Antibody mutations against a Chitinophaga helix-turn-helix domain-containing protein

Target sequence: MPKKLEIVLLFAENLRRIRKEKGYSLRKLESRCVKIDNADLSRYEHADKNLYIGTLEEIAKALEVLAAELLLPPGYEIRKKE

Starting antibody Fv, numbered sequentially along each chain: VH: QVQLKESGPGLVAPSQSLSITCTVSGFSLTSYPVNWVRQPPGKGLEWLGMIRGNGRTSYNSALKSRLSISKDNSKSQVFLKMNSLHTDDTARYYCARAYFATMDYWGQGTTLTVSS VL: DIQMTQSPASLSASVGETVTITCRASGNDDDIDAWYQQKQGKSPQLLVYYEYNLADGVPSRFSGSGSGTQYSLKINSLQPEDFGSYYCQHYWGNLWTFGGGTKLEIK

Structure prediction before any mutation:
């Protein structure tokens, strides 16, 4: 079986974690997206599908987070400079 | 490798307080959250609470008034404290590392018996 | 808080049989975050994550599935080492919830 890209795995893990922390079902998140449907979101969360950077932006907007937050490995955080 | 190990008093009288320590190795407590989970004899798993890398905590709402979770990052230790113990608190207590929305490594657990 | 309804609570089966364990969340969340296996006297171990992904070292006779409000763990061709207890788990709003568990006994 071909290996999945590490960045795609991190995206899947972060997407699922952040969505659930914010209390969004896949259907609720879909309703906040313009072009991304529930089935695509499920595939992203299972790392079954690669994504375009525009898709990353749309999902980040729907979750109200920075796009970079969806790519972080464990132990990293983002802080806004003053 | 990632390991977690619980240690506690074993036997405690009702109305007293519990203090259990989880000592971790193979990862930093600033990088991964740690969960506490208990299991009464012959029964299922019950989540107690979580402490995150930044020190923020979340607790089981039914037990929140009696629970406190803290940690010492430099000693790689997480602490569970529970007040006003009842015999119903008799259980095996585990700590487990959170990895995103899962618990990927568990300690062996330590048994607490609450009895007069 | 979210409640997880897991069934059956206990089940007996013979080596070589196929068994299915189910788990239902009380909300409209359409995913399961993990299934754990706990052998007698041992700590739980991660078995399946995010509905159907197998943790490292888990045999392919285990599979997870589900949609909507109901999720399943299936064990094909049951082996003696598979007996023990199984728990589903959900993560929501920084809170963790386990199903009630299923004790699998091999005849």
């Amino acid at each position: 079986m071909p290996k999945k890209l590490e960045i795609v795995l991190l995206f899947a893990e972060n997407l699922r974690r952040i969505r659930k922390e914010k209390g969004y079902s896949l259907r609720k998140l879909e309703s906040r997206c313009v072009k991304i449907d529930n089935a695509d979101l499920s595939r992203y969360e299972h790392a079954d599908k690669n994504l375009y950077i525009g898709t990353l932006e749309e999902i980040a907007k729907a979750l109200e987070v920075l796009a970079a937050e969806l790519l972080l490995p464990p132990g990293y955080e983002i802080r806004k400079k003053e | 490798q990632v390991q977690l190990k619980e240690s506690g008093p074993g036997l405690v009288a009702p109305s007293q307080s519990l203090s259990i320590t989880c000592t971790v190795s193979g990862f930093s407590l600033t990088s991964y959250p740690v969960n506490w989970v208990r299991q009464p004899p012959g029964k299922g798993l019950e989540w107690l609470g979580m402490i995150r890398g930044n020190g923020r905590t979340s607790y089981n709402s039914a037990l929140k008034s009696r629970l406190s979770i803290s940690k010492d990052n430099s000693k790689s230790q997480v602490f569970l404290k529970m007040n006003s113990l009842h015999t119903d608190d008799t259980a095996r207590y585990y700590c487990a590392r959170a990895y995103f929305a899962t618990m990927d490594y568990w300690g062996q657990g330590t048994t607490l018996t609450v009895s007069s | 808080d979210i409640q997880m309804t897991q069934s059956p609570a206990s089940l007996s089966a013979s080596v070589g049989e196929t068994v299915t364990i189910t788990c239902r969340a009380s909300g409209n969340d359409d995913d399961i975050d993990a299934w754990y296996q706990q052998k007698q006297g041992k700590s739980p171990q991660l078995l399946v994550y995010y509905e159907y992904n197998l943790a490292d070292g888990v045999p392919s006779r285990f599979s997870g599935s589900g949609s909507g409000t109901q999720y399943s763990l299936k064990i094909n061709s049951l082996q003696p080492e598979d007996f023990g207890s199984y728990y589903c788990q959900h993560y929501w709003g920084n809170l963790w919830t386990f199903g009630g568990g299923t004790k699998l006994e091999i005849k």

All structures and binding outcomes here are computed predictions, and none comes from a laboratory measurement.

Are the light-chain mutations D to T at position 29, D to G at 33 and Y to Q at 52 bad news for binding? Yes, very bad news, the prediction says. In the starting design, D29 in CDR-L1 forms a salt bridge with target K20, and D33 with R16 and K20. Y52 in CDR-L2 hydrogen-bonds to target H46 and D48. The mutant cannot be placed confidently on the target, and no single mutation can be blamed. The starting sequence remains the working design.

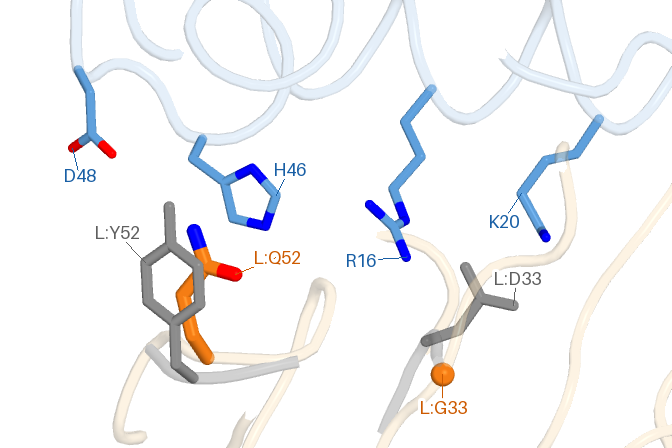
Light-chain D to G at 33 and Y to Q at 52, overlaid on the earlier pose near target R16, K20, H46 and D48, with old side chains gray, new ones orange and target residues blue. Here and below, any dashes link polar atoms that lie close in one sampled model; the text goes by what most predictions agree on, which may be fewer bonds.

Is there any binding benefit from F to H at heavy-chain position 100? None; it is a predicted liability. F100 in CDR-H3 rests against target E13, N14, R17 and P74, while the mutant has no reliable pose. Histidine's smaller, more polar ring probably suits this surface less well, and F100 stays.

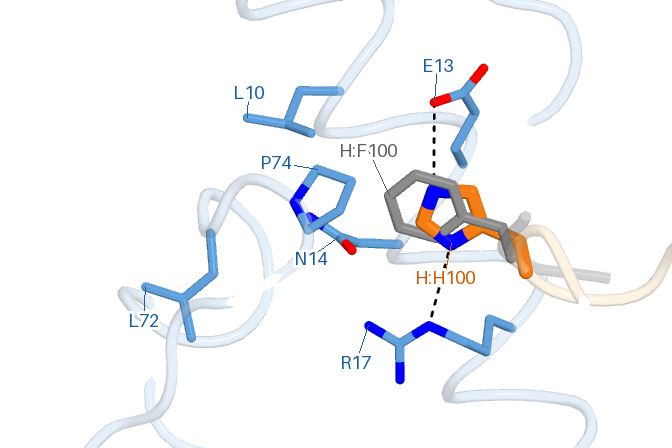
Heavy-chain F to H at 100, with target L10, E13, N14, R17 and P74.

What does D to T at light-chain position 29 do to binding on its own? It strengthens predicted binding. The salt bridge to target K20 goes, and T29 makes no lasting contact. Around K20, light-chain D31 gains packing and H90 a hydrogen bond, while D33 loses its packing. With D31 and D33 already pairing with that lysine, another acid may be surplus, though the contacts do not clearly explain the gain. This mutant becomes the working design.

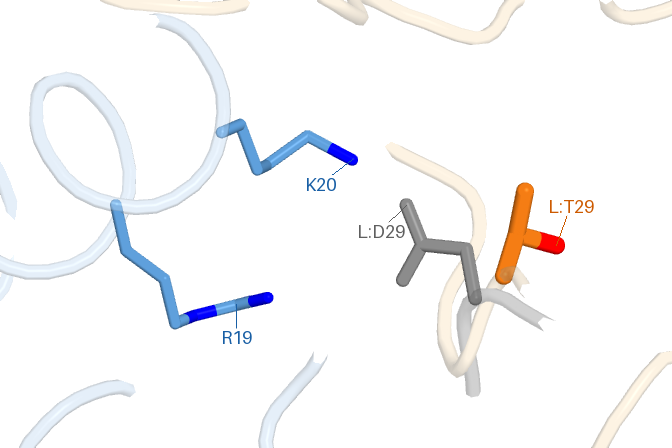
Light-chain D to T at 29, with target R19 and K20.

May I ask whether light-chain D to E at position 33, E to D at 51 and Y to R at 52 are bad news for binding? Yes, predicted binding falls sharply. In the working design, D33 and E51 both pair with target R16, while E51 and Y52 meet target H46. No trustworthy pose emerges for the mutant. The acids keep their charge but change their reach, and arginine adds positive charge near a basic patch. Either could matter, and all three mutations are dropped.

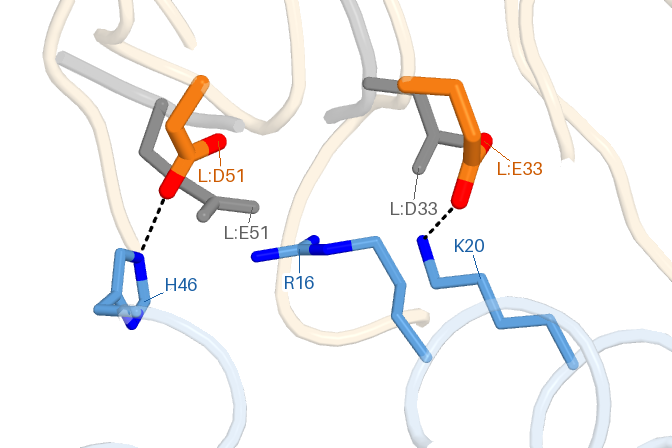
Light-chain D to E at 33 and E to D at 51, with target R16, K20 and H46.

Does any binding benefit come from Y to L at light-chain position 91? No benefit and no harm are predicted. Y91 in CDR-L3 packs against target E21 and hydrogen-bonds to it. Leucine gives that up, but keeps the backbone hydrogen bond to target K20 and packs against that lysine. The tyrosine's grip on E21 therefore seems replaceable. The working design keeps Y91.

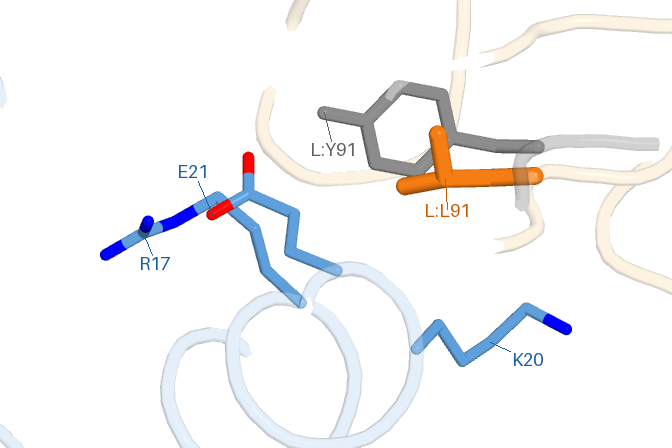
Light-chain Y to L at 91, with target R17, K20 and E21.

What does A to I at heavy-chain position 101 do to binding? It greatly strengthens binding in the model. A101 in CDR-H3 has no steady contact, whereas isoleucine lies against target R16, R17 and K20. Light-chain Y91 also gains packing on K20, although heavy-chain F100 loses it on R17. Arginine and lysine have hydrocarbon stems beneath their charged tips, and isoleucine probably covers stems that alanine is too short to reach. I101 joins the working design.

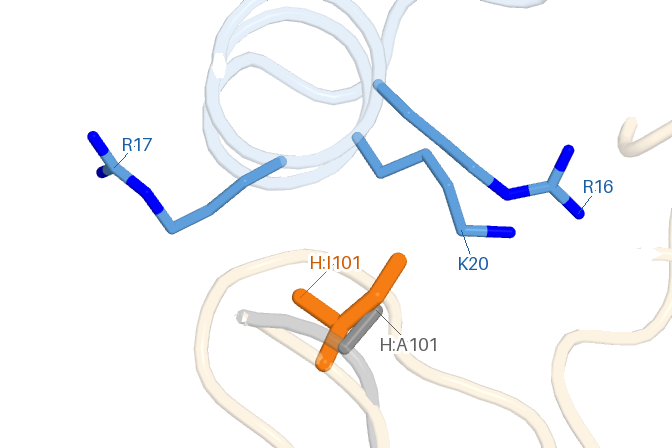
Heavy-chain A to I at 101, with target R16, R17 and K20.

Is it bad news for binding to combine heavy-chain R to E at position 52 and R to K at 56 with light-chain G to K at 93? No, it is predicted to be good news. The CDR-H2 positions make no steady target contact before or after. In CDR-L3, K93 keeps glycine's backbone hydrogen bond to target K20 and adds packing on G23. Heavy-chain F100 regains target R17, and light-chain D31 no longer sits close to the like-charged target E45. The credit cannot be divided, and all three mutations enter the working design.

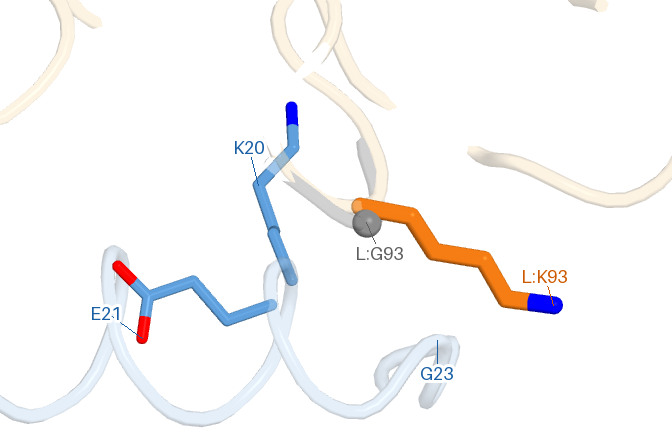
Light-chain G to K at 93, with target K20, E21 and G23.

Any binding benefit from D to W at light-chain position 30? None; the model makes it a liability. D30 in CDR-L1 forms a salt bridge with target R27, while tryptophan finds no stable partner. Light-chain D31 picks up a salt bridge to target R16, but its packing on K20 and the hydrogen bond from light-chain H90 disappear. Bulk appears to be a poor substitute for charge here, so D30 stays.

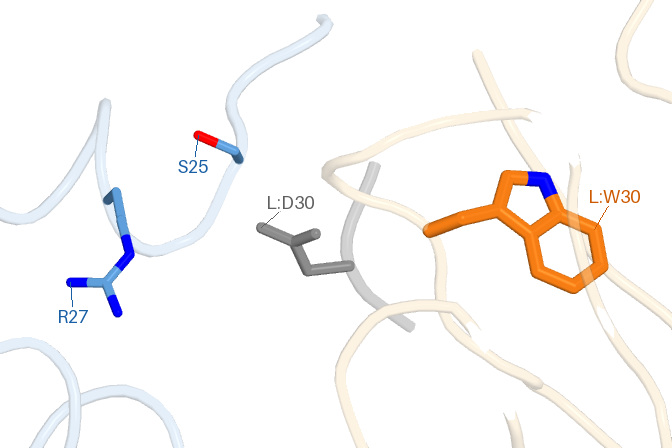
Light-chain D to W at 30, with target S25 and R27.

What does I to L at light-chain position 32 do to binding? Nothing notable; predicted binding holds steady. This CDR-L1 residue hydrogen-bonds to target R16 through its backbone, which leucine does just as isoleucine does. That probably explains why the side-chain shape matters little. I32 is retained.

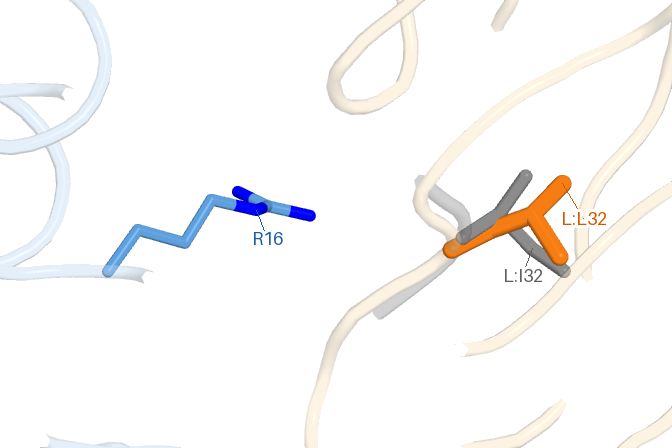
Light-chain I to L at 32, with target R16.

May I ask whether Y to H at light-chain position 52 is bad news for binding? No, the prediction is neither good nor bad. Histidine still packs against target H46 but loses tyrosine's hydrogen bonds to H46 and D48. Those bonds seem dispensable when a ring remains against H46. The working design keeps Y52.

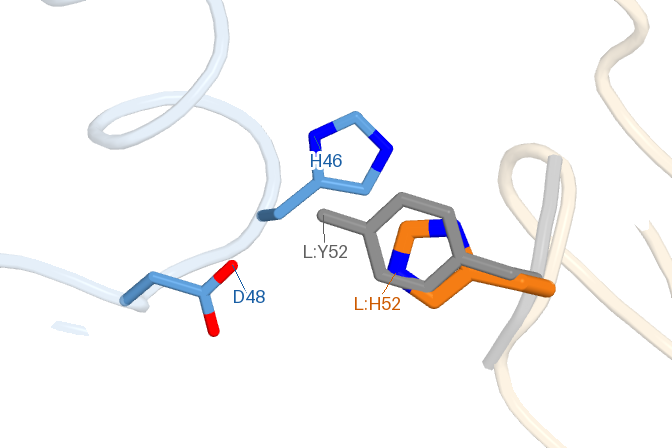
Light-chain Y to H at 52, with target H46 and D48.

Is there any binding benefit from F to L at heavy-chain position 100? None; it is a severe predicted liability. F100 now spans target L10, E13, N14, R17 and P74, and leucine reaches only E13 and R17. Target E13 also loses packing from heavy-chain Y99 and a hydrogen bond from light-chain Y50. Histidine offers a ring and leucine a nonpolar surface, yet both fare worse, suggesting that this site wants a broad ring that is also nonpolar. F100 stays.

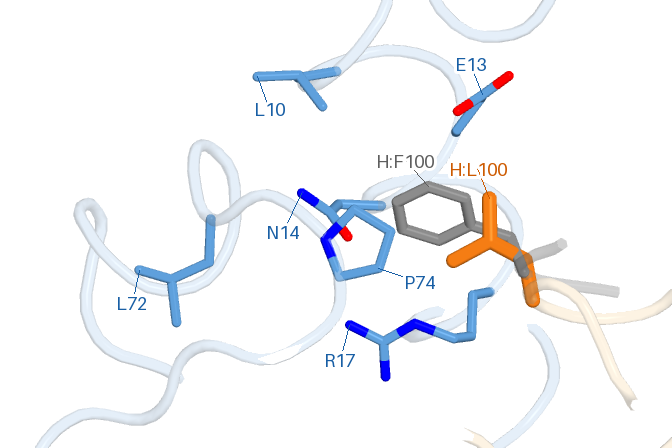
Heavy-chain F to L at 100, with target L10, E13, N14, R17 and P74.

What does Y to E at light-chain position 50 do to binding? It greatly weakens predicted binding. Y50 in CDR-L2 lies against target E13 and R16, hydrogen-bonds to E13 and makes a backbone hydrogen bond with H46. Glutamate keeps only the packing on R16 and brings a negative charge close to E13. The lost ring and hydrogen bonds, along with repulsion, probably account for the drop. Y50 is kept.

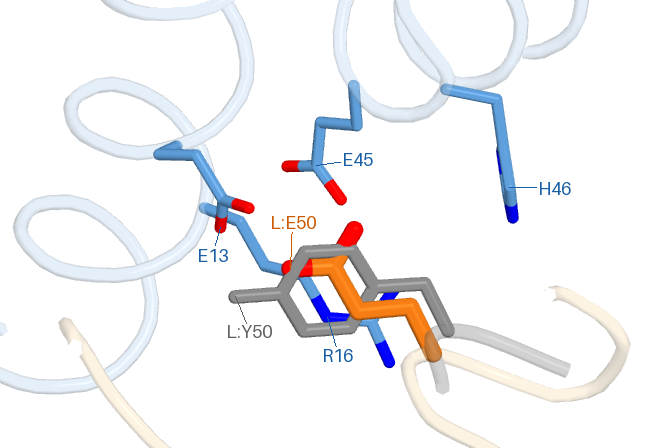
Light-chain Y to E at 50, with target E13, R16, E45 and H46.

Is I to V at light-chain position 32 bad news for binding? No, it is computed to be neither good nor bad. Valine only grazes target R16, without the backbone hydrogen bond. Target K20 also loses packing from light-chain D31 and the hydrogen bond from light-chain H90. These contacts apparently contribute little, and the working design is unchanged.

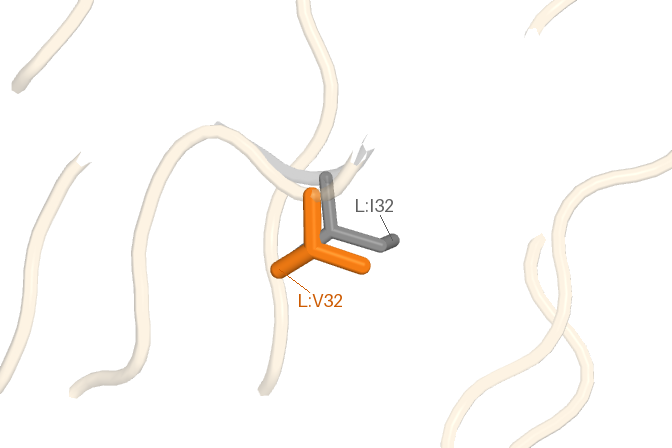
Light-chain I to V at 32, with no target residue near enough to draw.

Any binding benefit from light-chain D to E at position 33, Y to T at 50 and Y to Q at 52? None; together they are a major predicted liability. E33 preserves the salt bridges to target R16 and K20, though light-chain D31 loses its own to K20. T50 merely brushes target E13, R16, E45 and H46, and Q52 hardly reaches H46. Losing the tyrosines is a plausible cause, consistent with the earlier result at position 50, but this mutant cannot isolate it. None of these mutations is kept.

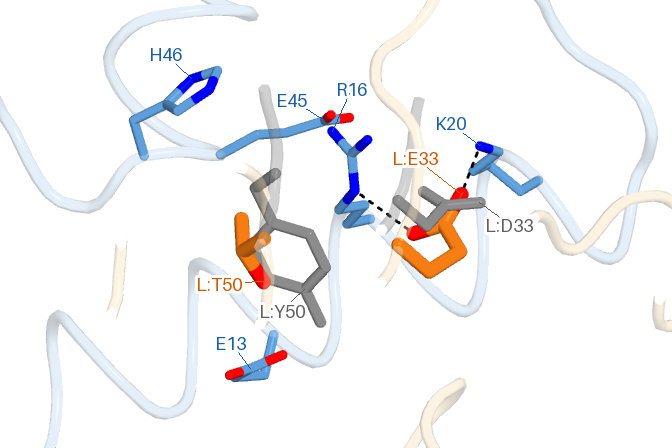
Light-chain Y to T at 50 and D to E at 33, with target E13, R16, K20, E45 and H46.

What do heavy-chain Y to W at position 32 and I to F at 101, with light-chain D to T at 30, do to binding? They weaken predicted binding severely. In the working design, Y32 in CDR-H1 rests on target P74, I101 covers R16 and R17, and D30 pairs with R27. The mutant's pose is too uncertain to show new contacts. Larger rings may crowd the interface, and threonine cannot make the salt bridge, but these effects cannot be separated. The mutations are discarded.

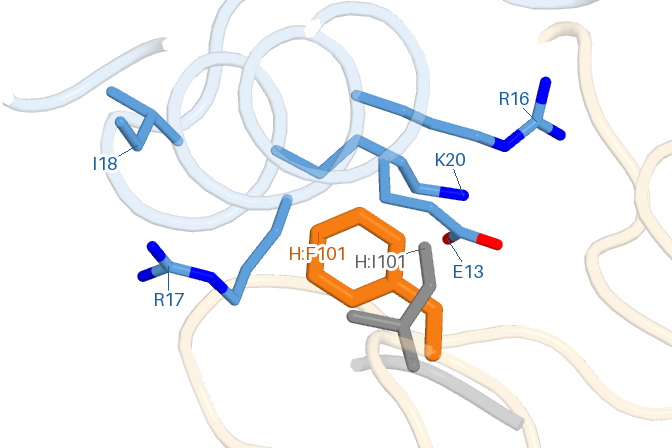
Heavy-chain I to F at 101, overlaid on the earlier pose near target E13, R16, R17 and K20.

The best design overall carries heavy-chain R to E at 52, R to K at 56 and A to I at 101, with light-chain D to T at 29 and G to K at 93. It has a confidently modelled interface and far better predicted binding than the start.

Final sequence: VH: QVQLKESGPGLVAPSQSLSITCTVSGFSLTSYPVNWVRQPPGKGLEWLGMIEGNGKTSYNSALKSRLSISKDNSKSQVFLKMNSLHTDDTARYYCARAYFITMDYWGQGTTLTVSS VL: DIQMTQSPASLSASVGETVTITCRASGNTDDIDAWYQQKQGKSPQLLVYYEYNLADGVPSRFSGSGSGTQYSLKINSLQPEDFGSYYCQHYWKNLWTFGGGTKLEIK

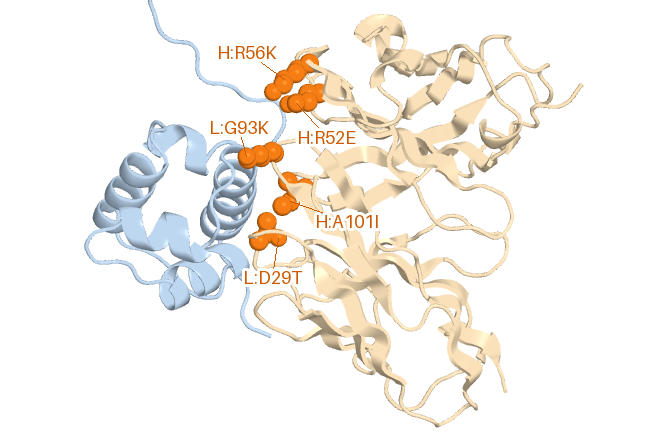
The final complex, with the target pale blue, the binder pale orange and side chains that differ from the start as orange spheres.

The predictions favor nonpolar cover for the target helix around E13, R16 and R17: phenylalanine at heavy-chain 100, isoleucine at heavy-chain 101 and tyrosine at light-chain 50. They favor an acid at light-chain 30 facing target R27. Light-chain D31, D33 and E51 supply the charge partners for target R16, R19 and K20, though none is tested alone, while position 29 does better with threonine than aspartate. Light-chain 32 tolerates leucine or valine, 52 histidine and 91 leucine. The predictions argue against smaller or more polar residues at heavy-chain 100, an acid facing target E13, trading light-chain D30 for bulk, and changing the acids and tyrosines of CDR-L1 and CDR-L2 together.